Researcher: The target is a DUF4369 domain-containing protein from Kaistella, possibly just one domain of it.

Target sequence: MVLRIKDTKQNNFVISNLESLENLFQGFFVTFKKKLMRLLSTLFIFAVILGCQSETRENPRAYVEGKITETKLEFAKIKVLIKSDNAIVAETIPNGSGDFTLSGPLLSDSFSLVFNAKIKSFKASKSGSSISTDSLQILIPAGTNYITFNEIKLK

Starting minibinder: SNAEFMEKVTERAEEALERLRQEPQKAEETIKELREEHKELAVDQHPDVIRFIDKEFDGFLKDLRKLQ

Modelled complex:
């Protein structure tokens, strides 16, 4: 945003600073647009290559991101799994900051996130998830296949 | 379908560019929302597609934060 101030030397410092900020943002915008167009071109290439493969794919996928923010275990001893239709379809271990990502095929309309420690609470990017009766799973409802757990607290 | 995937990711990118131009003060929010929209559209693709989107958007956000 440029504040237009009529010609006085007392206002030149303010005008100069606003012009510098606007120029920096315009430079960012031009670069961002260029890089975003490159990203779209790369996704097109992926779609062409993976399109031949994806015609044989029978199941949609789940993708989960999360952060374990409270636990009594070392992160290296925590296992995080995706279970769908009673089968384990993905497994990972959180990193040193408690962050994890995992992805696997959905073998039914829903899936669960399974831990080797009891779940105290969680915060998620989408509603509808609940903790199982044994407290070892977060049950993710049908229709949700992309979800982020900004916070997971383990007992 | 892949054609539907490309149509939707392109549409969201064009909308984000317009919002970025109109509301530069919300640039970080706009870029983060676009990242999430693209990642959700990519969920049925190879997992490397989502990781690629994340890496590129981390770069975009790093570039934006240098202005602050």
């Amino acid at each position: 945003m440029v504040l237009r101030i009529k010609d006085t030397k007392q206002n030149n410092f303010v005008i100069s600073n606003l012009e510098s900020l606007e120029n920096l943002f315009q430079g960012f915008f031009v670069t961002f647009k260029k890089k975003l167009m490159r990203l779209l071109s790369t996704l097109f290439i992926f779609a062409v290559i993976l399109g031949c493969q994806s015609e044989t794919r029978e199941n949609p996928r789940a993708y989960v991101e999360g952060k374990i923010t409270e636990t009594k275990l070392e992160f290296a001893k925590i296992k995080v799994l995706i279970k769908s239709d009673n089968a384990i379809v993905a497994e990972t271990i959180p990193n040193g900051s408690g962050d994890f990502t995992l992805s696997g095929p959905l073998l039914s309309d829903s899936f669960s996130l399974v831990f080797n420690a009891k779940i105290k609470s969680f915060k998620a990017s989408k509603s509808g998830s609940s903790i199982s009766t044994d407290s070892l799973q977060i049950l993710i409802p049908a229709g949700t296949n992309y979800i982020t757990f900004n916070e997971i607290k383990l007992k | 379908s892949n054609a539907e995937f490309m149509e939707k990711v392109t549409e969201r990118a064009e909308e984000a560019l317009e919002r970025l131009r109109q509301e530069p003060q919300k640039a970080e929010e706009t870029i983060k929302e676009l990242r999430e929209e693209h990642k959700e559209l990519a969920v049925d693709q190879h997992p490397d597609v989502i990781r690629f989107i994340d890496k590129e958007f981390d770069g975009f956000l790093k570039d934006l934060r240098k202005l602050q």

Modeller: Every structure and binding effect here comes from computational prediction, with nothing measured.

Researcher: What does E40D do in the binder's second helix?

Modeller: It scores below the starting design. E40 forms a salt bridge with target K126 and rests against target Y146. The shorter aspartate keeps the bridge but loses the ring, and binder E36, K39 and N44's counterpart here, D44, each lose a polar contact. Reach seems to matter as well as charge.

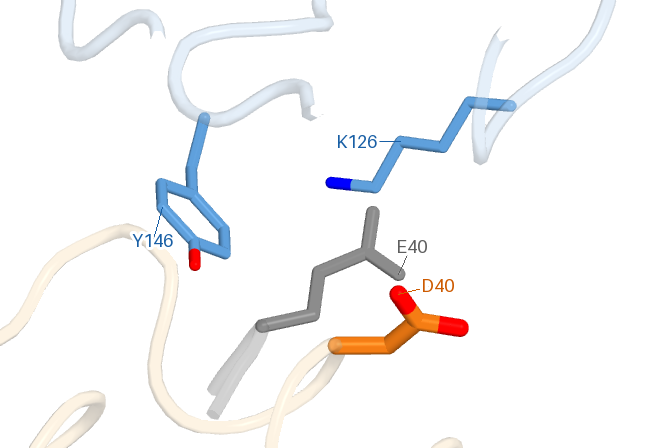
E40D beside target K126 and Y146, with the old side chain gray, the new one orange and target residues blue. Each close-up shows one of several predicted models, with close polar atoms joined by dashes; the text follows the consensus of the predictions, so the two can differ.

Researcher: How about D44Q in the following loop, with P47H in the third helix?

Modeller: The pair falls far behind in the prediction, with no reliable binding pose. In the baseline, D44 lies against target P60 and hydrogen-bonds to the backbone of R61, while P47 only grazes target R61 and S103. Either mutation could upset this turn.

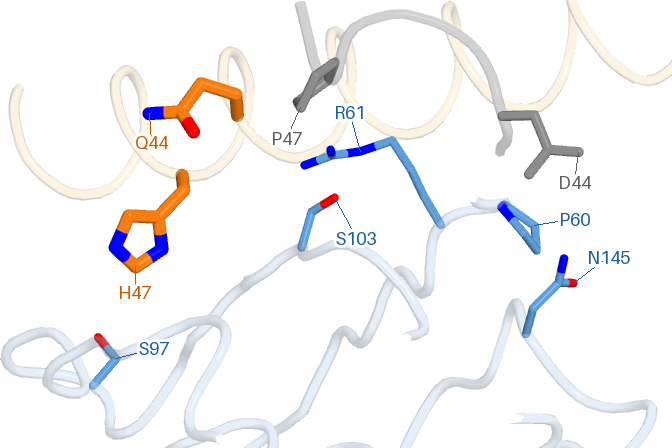
D44Q and P47H overlaid on the earlier pose, near target P60, R61 and S103.

Researcher: And I50M with F52H, both in the third helix?

Modeller: Predicted affinity increases, making this the new baseline. Isoleucine contacts target Y63, whereas the longer, flexible methionine spans Y63 and Y146. Histidine keeps the phenylalanine's contacts with target T42 and F46 but gives up L39 and L43, and binder F60 also leaves L39. Bridging two tyrosines might account for the gain, though neither mutation appears alone.

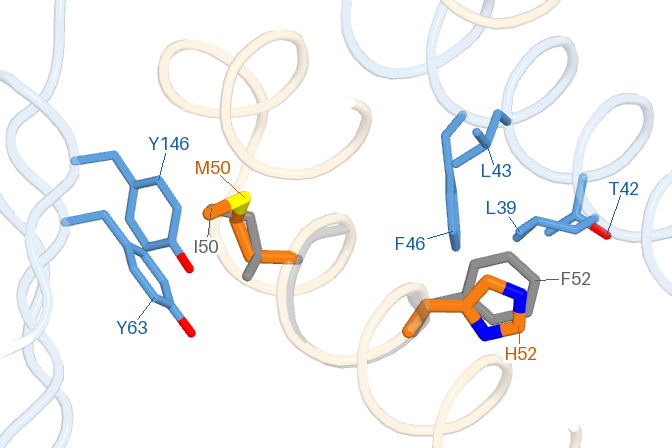
I50M and F52H with target L39, T42, L43, F46, Y63 and Y146.

Researcher: What about L67F, near the binder's C terminus?

Modeller: It is predicted to be harmless, scoring about level with the baseline, so leucine stays. L67 touches target L24, F25 and F28, and phenylalanine keeps L24 and F28. This hydrophobic edge apparently accepts a different shape.

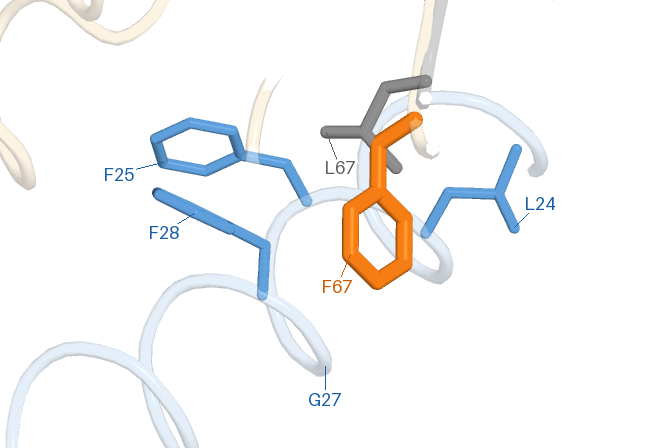
L67F beside target L24, F25 and F28.

Researcher: Suppose L20K in the first helix comes with H52S.

Modeller: That design scores far below the baseline and has no dependable pose. L20 normally nestles among target F25, F29 and F32, an unfavorable setting for a charge. Serine also removes the ring that meets target T42 and F46, so both mutations may contribute.

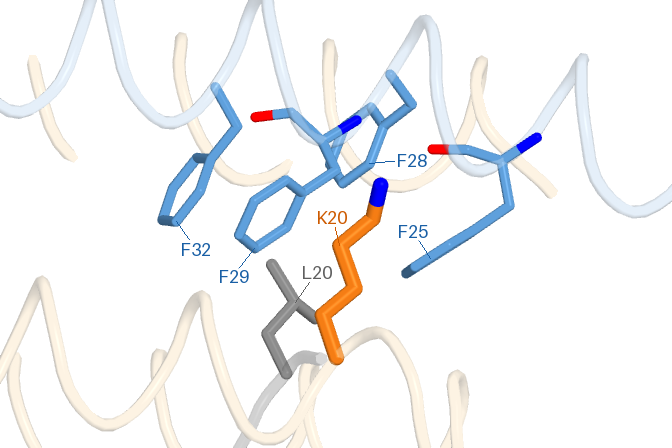
L20K overlaid on the earlier pose, with target F25, F28, F29 and F32.

Researcher: What happens with K39E in the second helix?

Modeller: It is predicted to weaken binding greatly. K39 forms a salt bridge with target E65 and both packs against and hydrogen-bonds to Y146. Glutamate makes no stable contact, plausibly because E65 repels it. Binder R51 picks up E65, but binder E36 and V43 lose their contacts with Y146, and E40 loses its bridge to target K126.

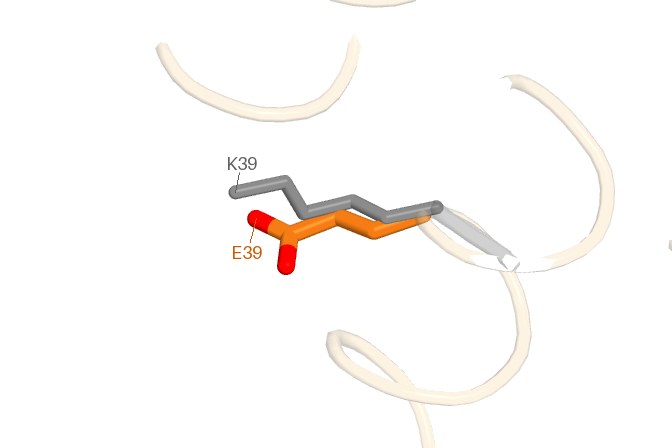
K39E with the old binder overlaid on the new pose and no target residue near enough to draw.

Researcher: How does L17Q in the first helix fare with D44T?

Modeller: Predicted affinity decreases sharply. L17 covers target F29, F32, K33 and L36, while polar glutamine retains only L36. Threonine loses the aspartate's hold on target P60 and R61. Binder M50 also slips off Y146, and binder E36 approaches the like-charged target E65. With two regions disturbed, the cause can't be assigned to one mutation.

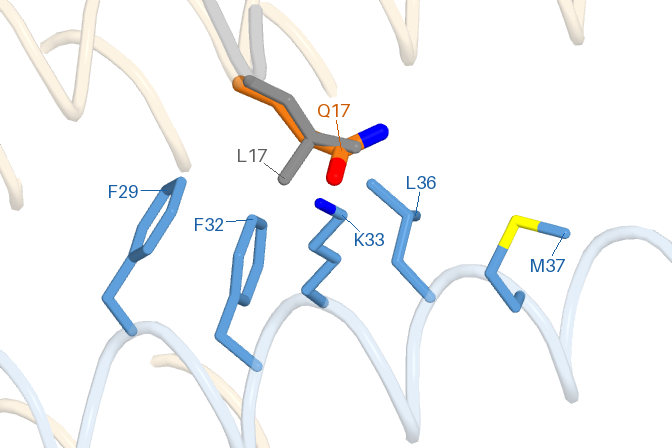
L17Q with target F29, F32, K33, L36 and M37.

Researcher: What does D63Y do in the third helix?

Modeller: It comes out far behind in the prediction. D63 lies against target F28 and pairs with K35. Tyrosine cannot form that salt bridge, and it touches target L24 instead, in a different binding pose. The charge pair may help fix the binder's position, although the added bulk could matter too.

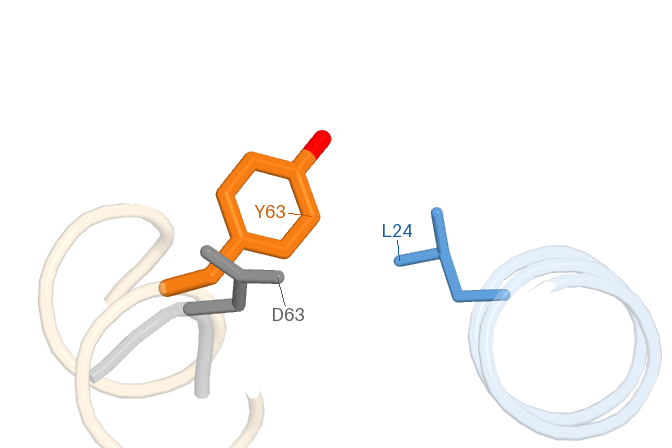
D63Y near target L24, with the old binder overlaid on the new pose.

Researcher: And A27I with V43Q, both in the second helix?

Modeller: Together they are predicted to be very harmful, and the binder's placement becomes uncertain. A27 sits against target F25, and V43 against N145 and Y146. Larger side chains could crowd either spot, but their effects can't be separated.

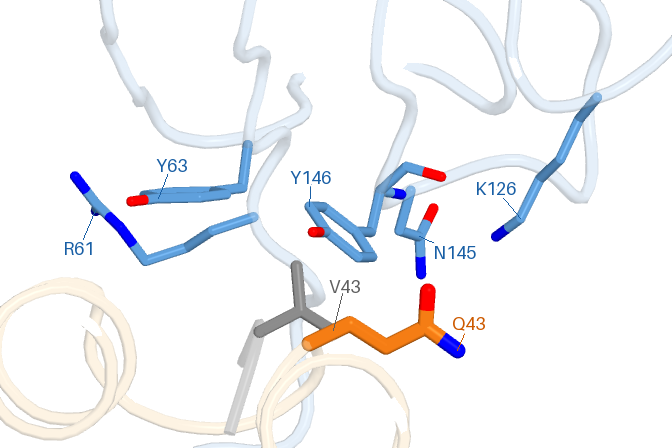
V43Q near target R61, Y63, N145 and Y146.

Researcher: What about R21I in the first helix, plus E36N in the second?

Modeller: The design scores well below the baseline, a large drop. Isoleucine contacts target F29 just as arginine does. Asparagine is shorter than glutamate and only brushes target Y146, losing the hydrogen bond, while binder P47 loses its packing against target R61. The missing bond is a possible cause, but E36N is never isolated.

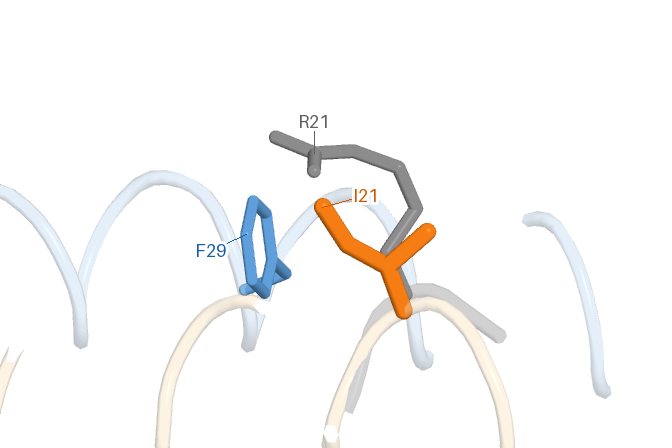
R21I beside target F29.

Researcher: How do the third-helix neighbors I53V and D54N do?

Modeller: Predicted affinity decreases. Both residues at 53 merely skim target L43. N54 replaces an unfavorable approach to target E65 with a hydrogen bond to Y63, and binder V43 and F60 gain packing. Binder M50 does lose target Y146, but these mostly favorable changes don't clearly explain the decline.

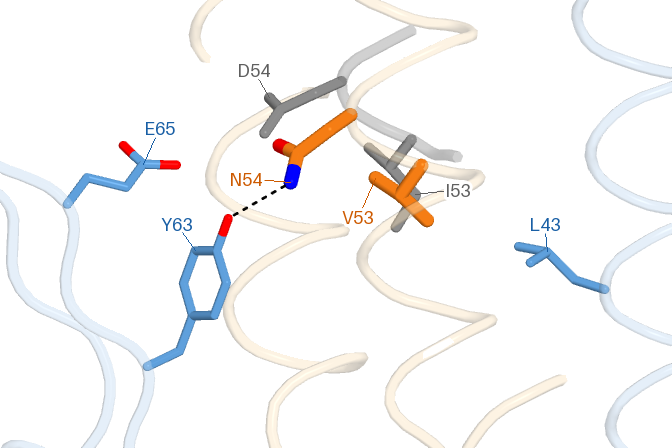
I53V and D54N with target L43, Y63 and E65.

Researcher: What does L20A do by itself?

Modeller: It is predicted to weaken binding substantially. Of the leucine's three target partners, F25, F29 and F32, alanine reaches only F32. Binder V9, I31 and L34 also lose hydrophobic contacts, and gains at binder F5 and H52 don't compensate. This aromatic cluster seems to need a sizeable nonpolar side chain.

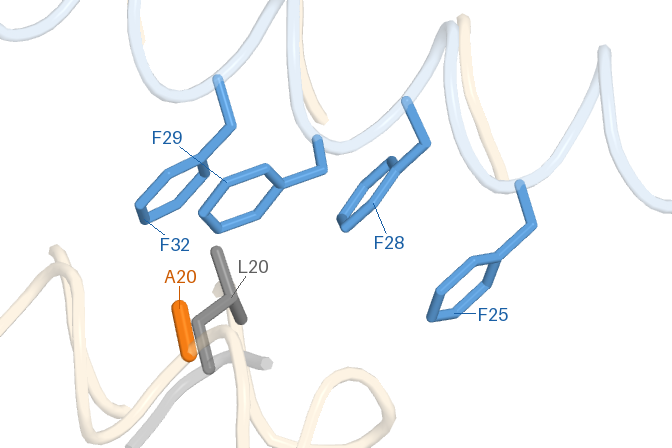
L20A with target F25, F28, F29 and F32.

Researcher: And F60S in the third helix?

Modeller: It scores far below the baseline, with no trustworthy pose. F60 lies across target F32, K35 and L36. Small, polar serine cannot cover that surface, which suggests the ring is a major anchor.

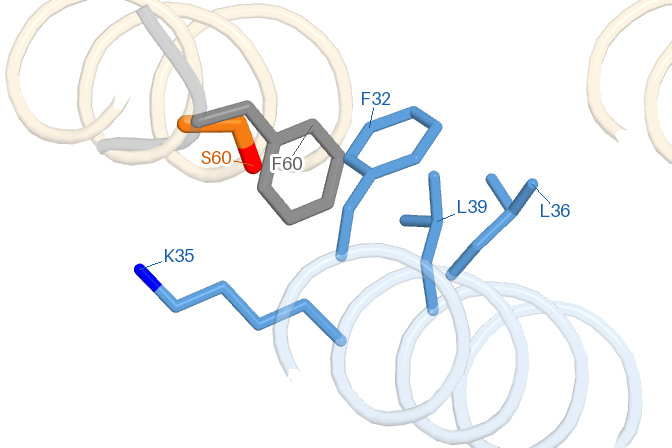
F60S with target F32, K35, L36 and L39.

Researcher: What if L20A is combined with I53F?

Modeller: This also lands far behind in the prediction, now without a credible pose. Alanine already fares badly among the target's phenylalanines. Enlarging I53, which only just meets target L43, brings no rescue, though its own effect remains unknown.

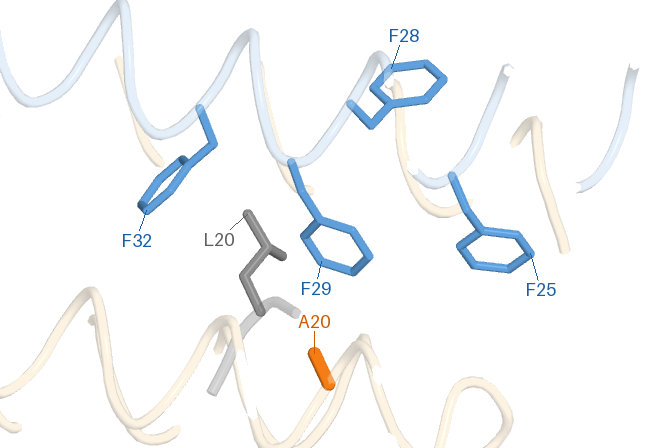
L20A beside target F25, F28, F29 and F32.

Researcher: What about D44N alone, in the loop?

Modeller: It is predicted to strengthen binding and becomes the baseline, keeping M50 and H52. Like aspartate, asparagine rests on target P60 and hydrogen-bonds to the R61 backbone, so the contacts don't explain the gain. A neutral group of the same size may cost less to bury. Glutamine and threonine have different shapes, but each appears only with another mutation.

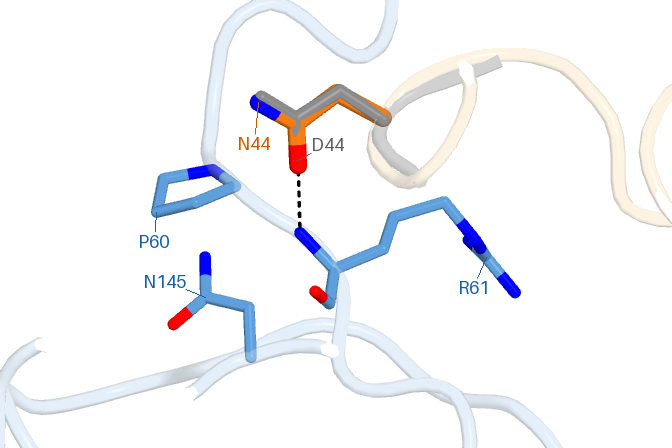
D44N with target P60, R61 and N145.

Researcher: Does L67M change anything?

Modeller: Predicted affinity is essentially unchanged, and the baseline keeps leucine. Methionine touches the same target residues, L24, F25 and F28. As with phenylalanine, another large hydrophobic side chain seems to serve equally well.

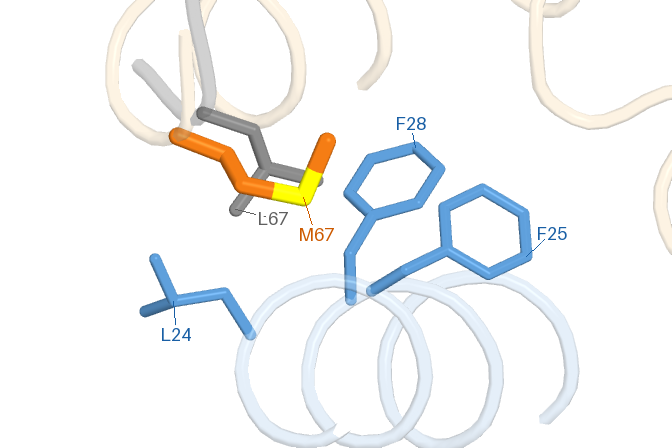
L67M with target L24, F25 and F28.

Researcher: How about H38F in the second helix, with M50A?

Modeller: The pair is predicted to be strongly harmful. Histidine makes only glancing contact with target L36, L39 and L40, while phenylalanine packs against all three and L43. Alanine, however, loses both of methionine's partners, target Y63 and Y146. Binder V43 and P47 gain Y63, but binder T10 and A13 lose target L40, and E36 loses its hydrogen bond. Either the gap at 50 or crowding at 38 could be responsible.

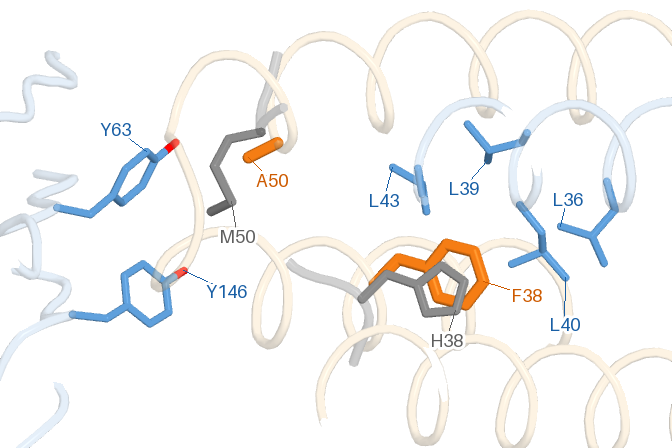
H38F and M50A with target L36, L39, L40, L43, Y63 and Y146.

Researcher: Which design is best overall?

Modeller: The one carrying I50M, F52H and D44N. It scores above the starting design and has a confidently predicted interface.

Final sequence: SNAEFMEKVTERAEEALERLRQEPQKAEETIKELREEHKELAVNQHPDVMRHIDKEFDGFLKDLRKLQ

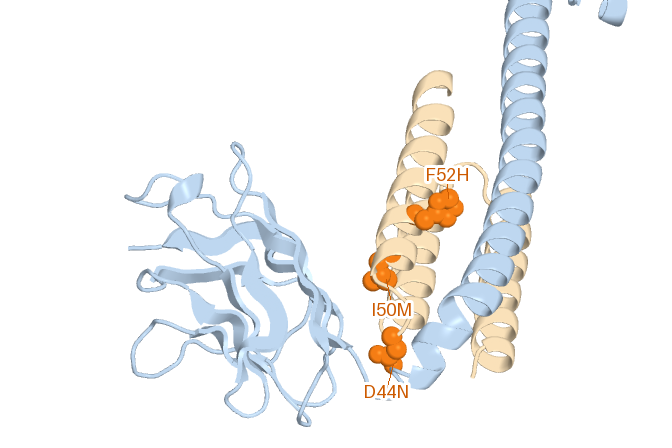
The final complex, with the target pale blue, the binder pale orange and side chains that differ from the start as orange spheres.

Researcher: What does this target want from a binder?

Modeller: The predictions favor covering two surfaces. Along the target's hydrophobic helical stretch, from L24 to L50, they favor large nonpolar side chains at binder 20 and 60, and probably 17, with D63 pairing with target K35. Binder 67 accepts leucine, methionine or phenylalanine.

Around target Y63, E65 and Y146, they favor lysine at binder 39, glutamate at 40 reaching target K126, and asparagine at 44 beside the R61 backbone. Methionine at 50 with histidine at 52 is favored as a pair, and E36's hydrogen bond to Y146 looks worth keeping.

They argue against shrinking the hydrophobic anchors or making them polar, reversing the charge at 39, shortening the acid at 40, and trading the salt bridge at 63 for a bulky ring. Extra contacts at one spot don't ensure higher predicted affinity when others are lost.